Antibody mutations at the surface of an mRNA interferase

The antibody covers a patch of mRNA interferase made of a short strand, the helix that follows it, and nearby loops. No binding was measured, and every structure and effect described here comes from prediction.

Target: MPVKRGNLFWVNLNPTRGSEQAGRRPVLVIQNDIGNEIASTVIIAPLTTKSFSKEYPTNVNLPKSVSSLKSDSTILLSQIRTIDKRRLEKKIGHLPQVYLEKVNEAIKISLALS

Starting antibody: VH: QVQLQQSGPEVVKPGASVKMSCKASGYTFTKYYIHWVRQKPGQGLDWIGYIDPEDGVTDYDEKFKGKATLTSDTSTSTAYMELSSLRSEDTAVYYCARADTKGPSDYRFAYWGQGTLVTVSS VL: DIVMTQSPDSLAVSLGERVTMNCKSSQSLYSTTNKKNYLAWYQQKPGQSPKLLIYWASTRASGVPDRFSGSGSGTDFTLTISSVQAEDVAVYYCQQSYGPITFGGGTKLEIK

A model of the two together, with the target as the first chain:
């Protein structure tokens, strides 16, 4: 199954520790495509349907009309994680570039990059 | 030589469904998405959606969700679009197109089918 | 949705004239990551399928004559034909792929 940066996949994130996002949920692939082709692992950010009362600079809102999911979602760039590619289940779709630009900015903030 | 050959014109009544085809040749069918675009008579272009023939994943513009269904058959290198519950305003030419690049970004459509005219009349 | 507005709706020019037509997007099409504008131009001659002319706002597609050029950035883009020929009679469409794909309404070019 091909894996590209910007793909959304269903994954099972169990087991997890502490405040990490857990359960079966959508994730966004944020790893570069050289790594996606070569490595056995992939770097992802999880999605949640949880509502947030404040705007967090590491969160990216994703309308259901763009994601092909049942509900509006939020991408959590505060919970970047490496997983084995075999944990990737069904591919959901791909993000448009406008959302990948927002994700890029949220990654920079999350990792203190300029 | 990349070619996209579409099925012939259709004349149908309101309420009917139609399924049209786009047969690809001259390249590895599973390596590129097939996009679909509508052009109503005398009007511009509307993107409908795409299918990835490798895994069958689809995406649709919001106004075509529930109207269009995209499928493909890798054994015949053919993409299909089914339009349901047709009305007179669905009368249009429907194109299939392939981007010049693999994958989901930078959709520049370098290759187009000749179009399928669908006429919905009572 | 990113709305694409083309102007003028139509124009008529003499053979050999320089023609410009405009495309405006409701939001910027410029990627700061990739340093590219996600804007393409298509030519559609009567009775034919669209043909890709320009991508990334200013890059000519393979086989496109050098009299066609694209320019602009952000929200404002221009297609220029430096010396119009009879075969250039067509409708020209801009298209963005920065967000979910949308096309402009088209500019019809005629020879007077």
């Amino acid at each position: 199954m091909p894996v590209k940066r910007g793909n959304l996949f269903w994954v099972n994130l169990n087991p997890t520790r502490g405040s990490e996002q857990a359960g079966r949920r959508p994730v966004l692939v944020i790893q570069n495509d050289i790594g996606n082709e070569i490595a056995s692992t992939v770097i992802i950010a999880p999605l949640t349907t949880k509502s947030f009362s404040k705007e967090y600079p590491t969160n990216v809102n994703l309308p259901k009309s763009v994601s092909s999911l049942k509900s509006d979602s939020t991408i959590l760039l505060s919970q970047i994680r490496t997983i084995d590619k075999r944990r990737l289940e069904k591919k959901i779709g791909h993000l448009p570039q406008v959302y990948l630009e927002k994700v890029n900015e949220a990654i920079k903030i999350s990792l203190a990059l300029s | 030589q990349v070619q996209l050959q579409q099925s012939g014109p259709e004349v149908v009544k309101p309420g009917a469904s139609v399924k049209m085809s786009c047969k690809a040749s001259g390249y590895t069918f599973t390596k590129y998405y097939i996009h679909w675009v509508r052009q109503k008579p005398g009007q511009g272009l509307d993107w409908i959606g795409y299918i990835d023939p490798e895994d069958g994943v689809t995406d649709y513009d919001e106004k075509f969700k529930g109207k269009a269904t995209l499928t493909s058959d890798t054994s015949t290198s053919t993409a299909y679009m089914e339009l349901s519950s047709l009305r007179s305003e669905d009368t249009a030419v429907y194109y299939c197109a392939r981007a010049d690049t693999k994958g989901p970004s930078d959709y520049r459509f370098a290759y187009w089918g000749q179009g399928t005219l669908v006429t919905v009349s009572s | 949705d990113i709305v694409m507005t083309q102007s003028p709706d139509s124009l008529a020019v003499s053979l050999g004239e320089r023609v410009t037509m405009n495309c405006k997007s409701s939001q910027s099409l410029y990627s700061t990551t990739n340093k590219k504008n996600y804007l393409a131009w298509y030519q559609q001659k009567p009775g034919q399928s669209p043909k890709l002319l320009i991508y990334w706002a200013s890059t000519r597609a393979s086989g496109v004559p050098d009299r066609f050029s694209g320019s602009g950035s952000g929200t404002d883009f221009t297609l220029t034909i430096s010396s119009v020929q009879a075969e250039d009679v067509a409708v020209y469409y801009c298209q963005q792929s920065y967000g979910p794909i949308t096309f402009g309404g088209g500019t019809k070019l005629e020879i007077k």

Numbering is sequential along each chain. Each candidate is built from and compared with the reference, the best design so far.

The first candidate combines heavy-chain p.Val57Thr + light-chain p.Ser31His. Val57 packs against target Lys91, and Ser31 hydrogen-bonds to target Glu101. Predicted affinity falls sharply. No reliable pose emerges, so the contacts cannot say why.

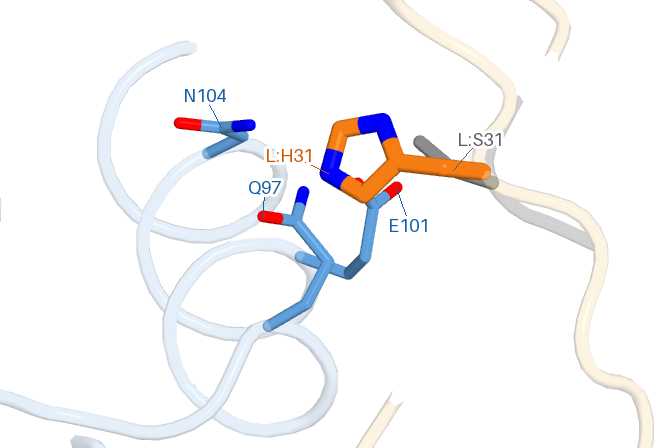
Light-chain p.Ser31His is overlaid on the reference pose near target Gln97, Glu101 and Asn104, with the old side chain gray, the new orange and the target blue. Each close-up shows one of several predicted models, with close polar atoms joined by dashes; the text counts only contacts that most of the models share.

Next comes heavy-chain p.Pro104Gly + light-chain p.Gly99Asn. Pro104 rests on target His94, while Gly99 grazes target Pro96 and Val98. The pair is computed to be unfavorable. The pose is again uncertain, though replacing rigid proline with glycine may loosen the loop.

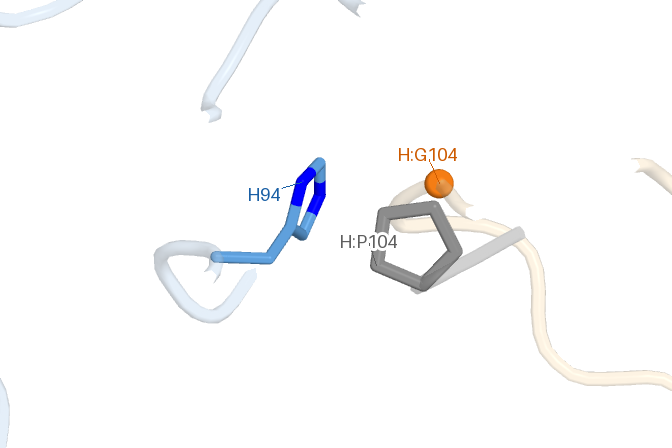
Heavy-chain p.Pro104Gly is shown with target His94.

In heavy-chain p.Asp52Glu + light-chain p.Pro100Phe, the aspartate starts in a salt bridge with target Lys91 and the proline lies against target Pro96. Predicted binding is stronger, and this becomes the reference. Glu52 keeps the bridge, Phe100 reaches target Val66, and light-chain Thr32 gains a backbone hydrogen bond to target Glu101. The ring may cover more hydrophobic surface, but either mutation could contribute.

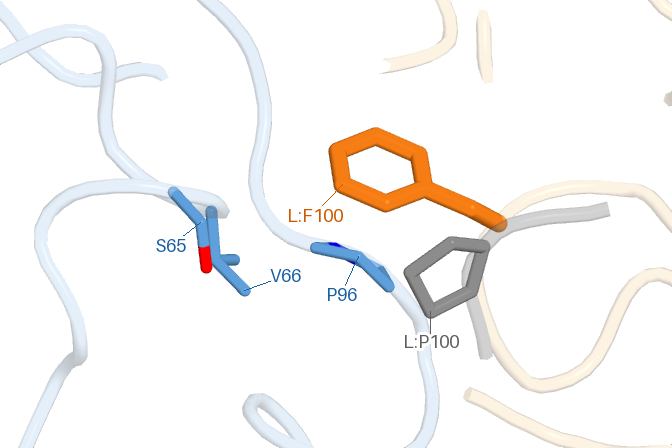
Light-chain p.Pro100Phe appears with target Ser65, Val66 and Pro96.

Light-chain p.Ser31Ala + p.Tyr98Pro replaces the serine bonded to target Glu101 and a tyrosine that packs on target Gln97, Val98 and Glu101. Tyr98 also forms backbone-to-backbone hydrogen bonds with the first two. The result is a large predicted loss. With no dependable pose, we can only infer the cause: alanine lacks a hydroxyl, and proline lacks both the aromatic ring and a backbone NH.

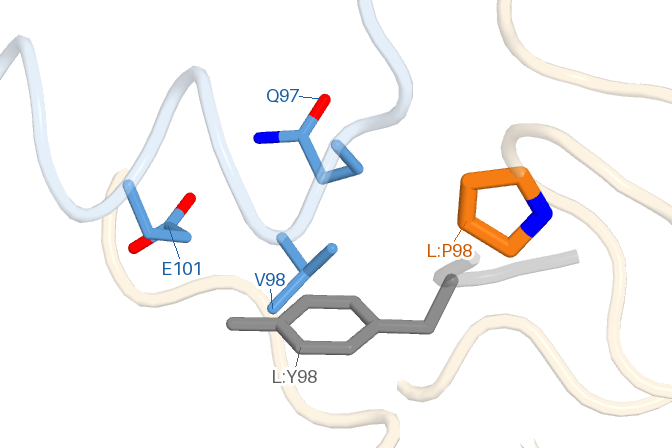
Light-chain p.Tyr98Pro is overlaid on the reference pose by target Gln97, Val98 and Glu101.

Consider heavy-chain p.Glu54Asp + light-chain p.Ser31Met. Glu54 lies against target Pro2, and Ser31 bonds to target Glu101. Predicted binding is much weaker. Asp54 still touches Pro2, and Met31 packs on target Leu100 and Glu101, but both position 31 and light-chain Thr33 lose their hydrogen bonds to Glu101. Added packing seems a poor substitute for polar partners around a carboxylate.

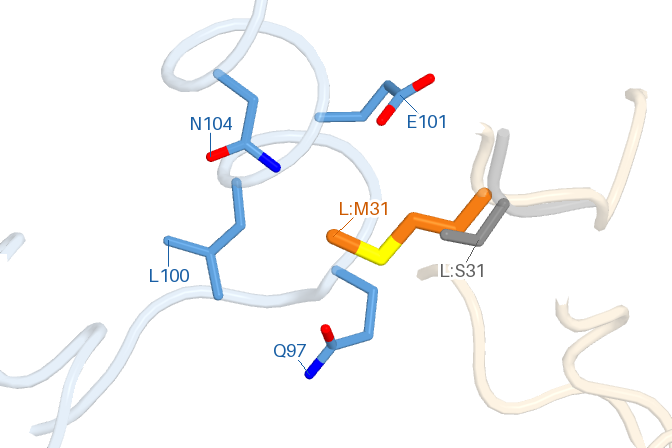
Light-chain p.Ser31Met is drawn with target Gln97, Leu100, Glu101 and Asn104.

Heavy-chain p.Tyr50Thr + light-chain p.Tyr38Phe exchanges two tyrosines. Tyr50 only brushes target His94, while Tyr38 packs against and hydrogen-bonds to target Gln97. Predicted affinity is essentially unchanged, and the reference stays. Thr50 makes no lasting contact and Phe38 keeps only the packing, suggesting that the lost hydrogen bond contributes little.

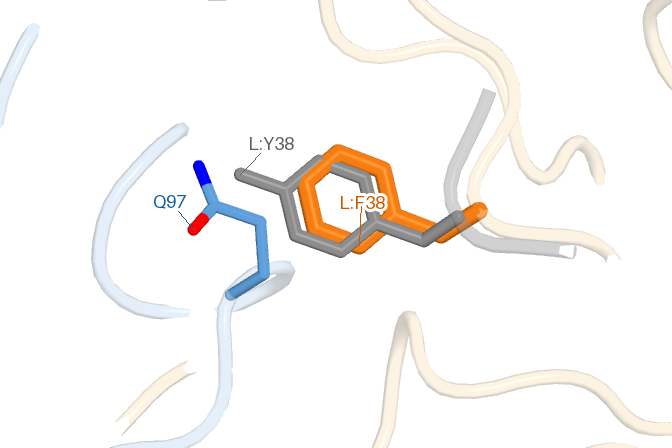
Light-chain p.Tyr38Phe is shown beside target Gln97.

Now take heavy-chain p.Val57Thr + light-chain p.Tyr98Phe. Val57 contacts target Lys91, and Tyr98 lies along target Gln97, Val98 and Glu101. Predicted affinity rises, and both mutations enter the reference. The new residues keep the same contacts, backbone bonds included, leaving the gain unexplained. Since Thr57 is tolerated here, His31 is the likelier source of the first candidate's loss.

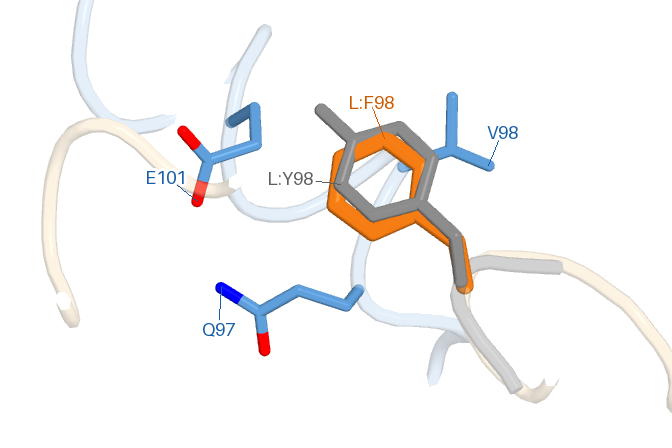
Light-chain p.Tyr98Phe appears with target Gln97, Val98 and Glu101.

Heavy-chain p.Ser105Gly + light-chain p.Phe98Ser alters a serine that hydrogen-bonds to target Gln97 and the ring covering target Gln97, Val98 and Glu101. This is computed to be strongly unfavorable. Gly105 loses the bond, and Ser98 keeps its backbone bonds but none of the packing. Backbone pairing alone is apparently insufficient, although the two losses cannot be separated.

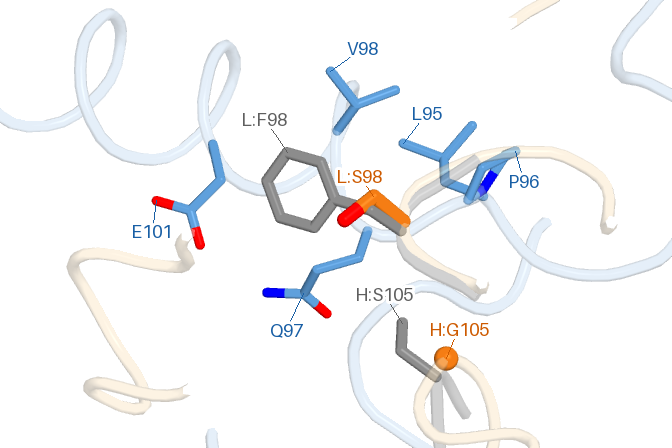
Light-chain p.Phe98Ser + heavy-chain p.Ser105Gly is drawn with target residues Leu95 to Val98 and Glu101.

With heavy-chain p.Tyr107Leu + light-chain p.Phe98Tyr, the outgoing tyrosine skims target His94 and the phenylalanine sits on the target helix. Predicted binding holds level, so neither mutation is kept. Leu107 has no stable contact, and Tyr98 reproduces those of Phe98. Either ring seems to serve at light-chain position 98.

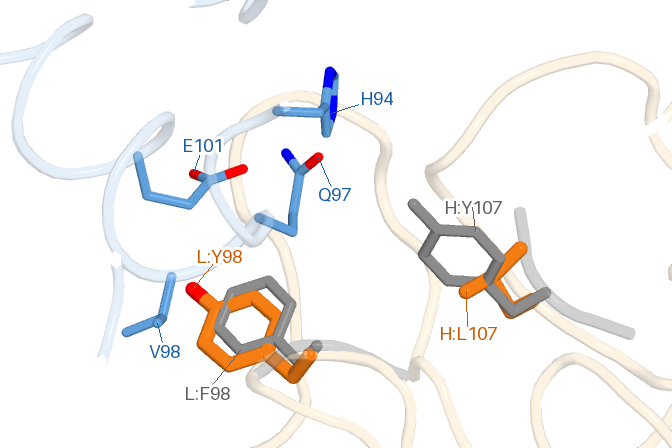
Light-chain p.Phe98Tyr + heavy-chain p.Tyr107Leu is shown with target His94, Gln97, Val98 and Glu101.

Heavy-chain p.Tyr50His + p.Asp59Ile changes two residues with only faint contacts, Tyr50 to target Gly93 and His94, and Asp59 to target Val66 and Ser68. There is a predicted gain, and the candidate becomes the reference. His50 hydrogen-bonds to His94, while Ile59 packs on Gly93 and His94. Glycine leaves the strand's backbone accessible, plausibly suiting a branched hydrophobic neighbor, but the credit belongs to the pair.

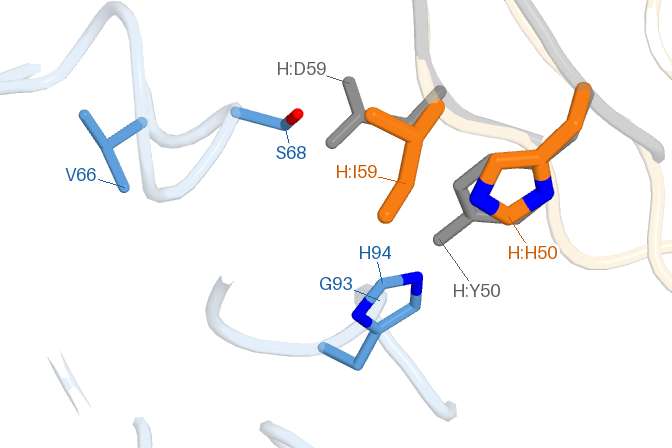
Heavy-chain p.Asp59Ile + p.Tyr50His appears with target Val66, Ser68, Gly93 and His94.

In the same loop lies heavy-chain p.Asp55Ser + p.Thr57Lys. Both original residues pack on target Lys91, and Asp55 also forms a salt bridge with it and touches target Pro2. Predicted affinity drops steeply. Ser55 loses the bridge, and Lys57 brings positive charge close to target Lys90. Less attraction and more repulsion probably act together at this basic patch.

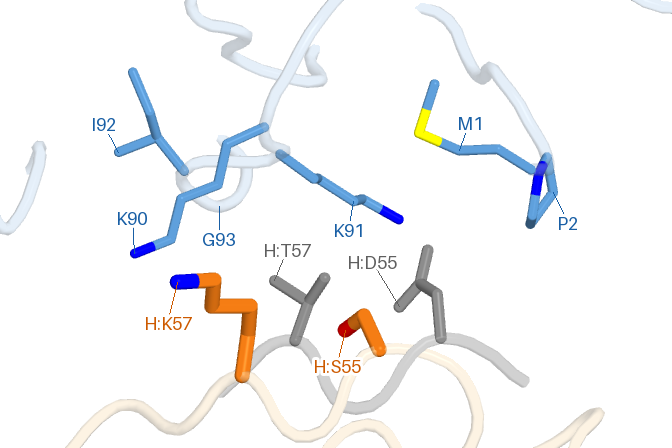
Heavy-chain p.Thr57Lys + p.Asp55Ser is drawn with target Pro2, Lys90, Lys91 and their neighbors.

Another candidate carries heavy-chain p.Pro104Asn + light-chain p.Asn34Tyr. Pro104 packs on target His94 and now bonds to it through the backbone, while Asn34 scarcely reaches target Gln97. The pair is computed to be neutral and is not retained. Asn104 keeps the packing without the bond, and Tyr34 settles against Gln97. These changes may cancel, or both may be minor.

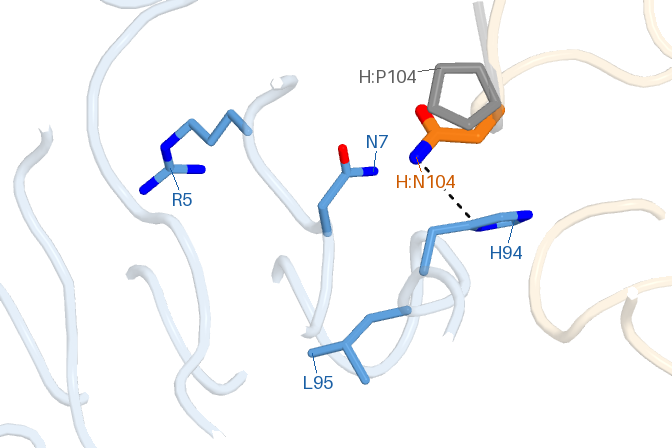
Heavy-chain p.Pro104Asn is shown with target Arg5, Asn7, His94 and Leu95.

Turn to heavy-chain p.Tyr107Arg + light-chain p.Gly99Tyr. In this reference Tyr107 packs against and hydrogen-bonds to target His94, and Gly99 lightly touches target Pro96 and Val98. Predicted binding is far weaker. Tyr99 packs on target Val66, Pro96 and Val98, but heavy-chain positions 50, 104 and 107 all lose hydrogen bonds to His94. Arginine may disrupt that cluster, or the added ring may shift the antibody.

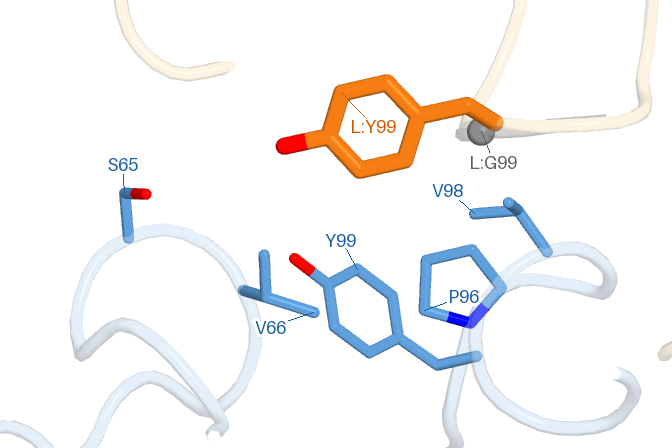
Light-chain p.Gly99Tyr appears with target Ser65, Val66, Pro96, Val98 and Tyr99.

Light-chain p.Thr33Ser + p.Phe98His replaces a threonine bonded to target Glu101 and Asn104, along with the ring on the target helix. Predicted affinity falls. His98 keeps the ring's contacts and adds a hydrogen bond to Glu101, but Ser33 bonds to target Gln97 instead of its former partners. Heavy-chain Pro104 also loses its bond to target His94. The new bonds apparently do not compensate.

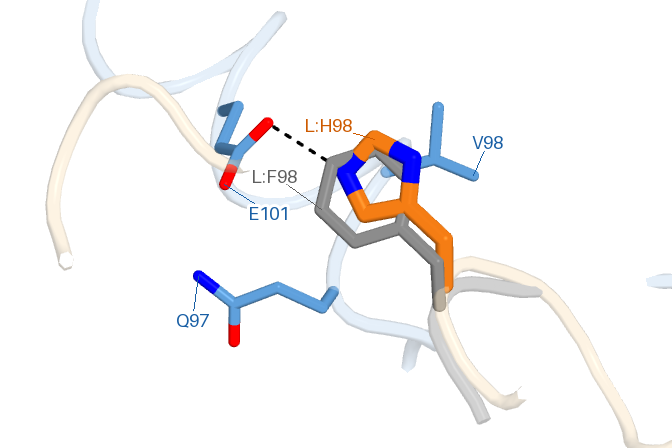
Light-chain p.Phe98His is drawn with target Gln97, Val98 and Glu101.

Light-chain p.Ser31Tyr + p.Phe98Trp enlarges two residues that meet target Glu101, one by hydrogen bonding and one by packing. The outcome is a predicted loss. Trp98 preserves the ring's contacts, but Tyr31 bonds to target Asn104 instead, and light-chain Thr32 and Thr33 lose their bonds to Glu101. The extra bulk probably displaces this loop.

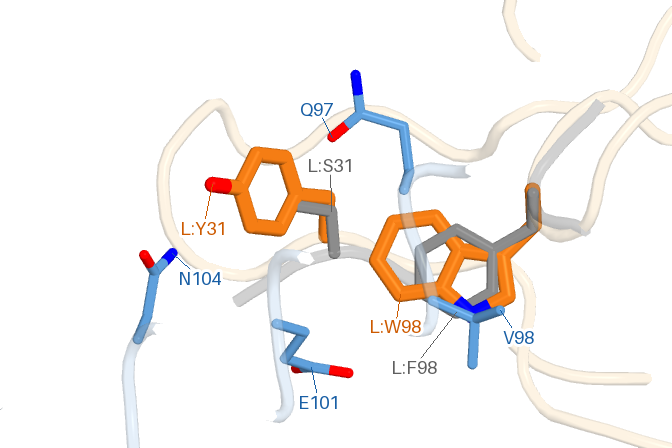
Light-chain p.Phe98Trp + p.Ser31Tyr is shown with target Gln97, Val98, Glu101 and Asn104.

The best design carries heavy-chain p.Tyr50His + p.Asp52Glu + p.Val57Thr + p.Asp59Ile and light-chain p.Tyr98Phe + p.Pro100Phe. Its modelled interface is confident, and its predicted binding is much stronger than the starting antibody's.

Final antibody: VH: QVQLQQSGPEVVKPGASVKMSCKASGYTFTKYYIHWVRQKPGQGLDWIGHIEPEDGTTIYDEKFKGKATLTSDTSTSTAYMELSSLRSEDTAVYYCARADTKGPSDYRFAYWGQGTLVTVSS VL: DIVMTQSPDSLAVSLGERVTMNCKSSQSLYSTTNKKNYLAWYQQKPGQSPKLLIYWASTRASGVPDRFSGSGSGTDFTLTISSVQAEDVAVYYCQQSFGFITFGGGTKLEIK

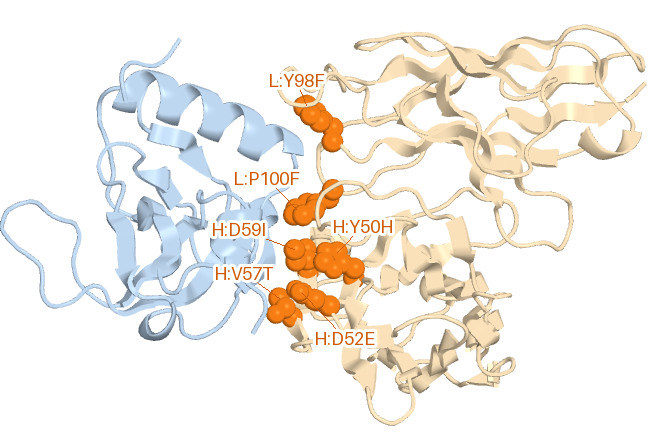
The final complex shows the target in pale blue and the antibody in pale orange, with mutated side chains as orange spheres.

Although no mutation is tested alone, the predictions favor a consistent pattern. Target Lys91 suits acidic side chains at heavy-chain positions 52 and 55, with an uncharged residue at 57. Target Gly93 and His94 suit hydrophobic Ile59 and the hydrogen bonding of His50 and Tyr107, all heavy-chain residues. On the light chain, the predictions favor small hydroxyl-bearing residues at 31 to 33 facing target Glu101 and Asn104, phenylalanine or tyrosine at 98 with its backbone bonds to target Gln97 and Val98, and phenylalanine at 100 over target Val66 and Pro96. They argue against positive charge near target Lys90, losing the ring at light-chain 98, and replacing light-chain Ser31 or Gly99, since every such candidate has weaker predicted binding.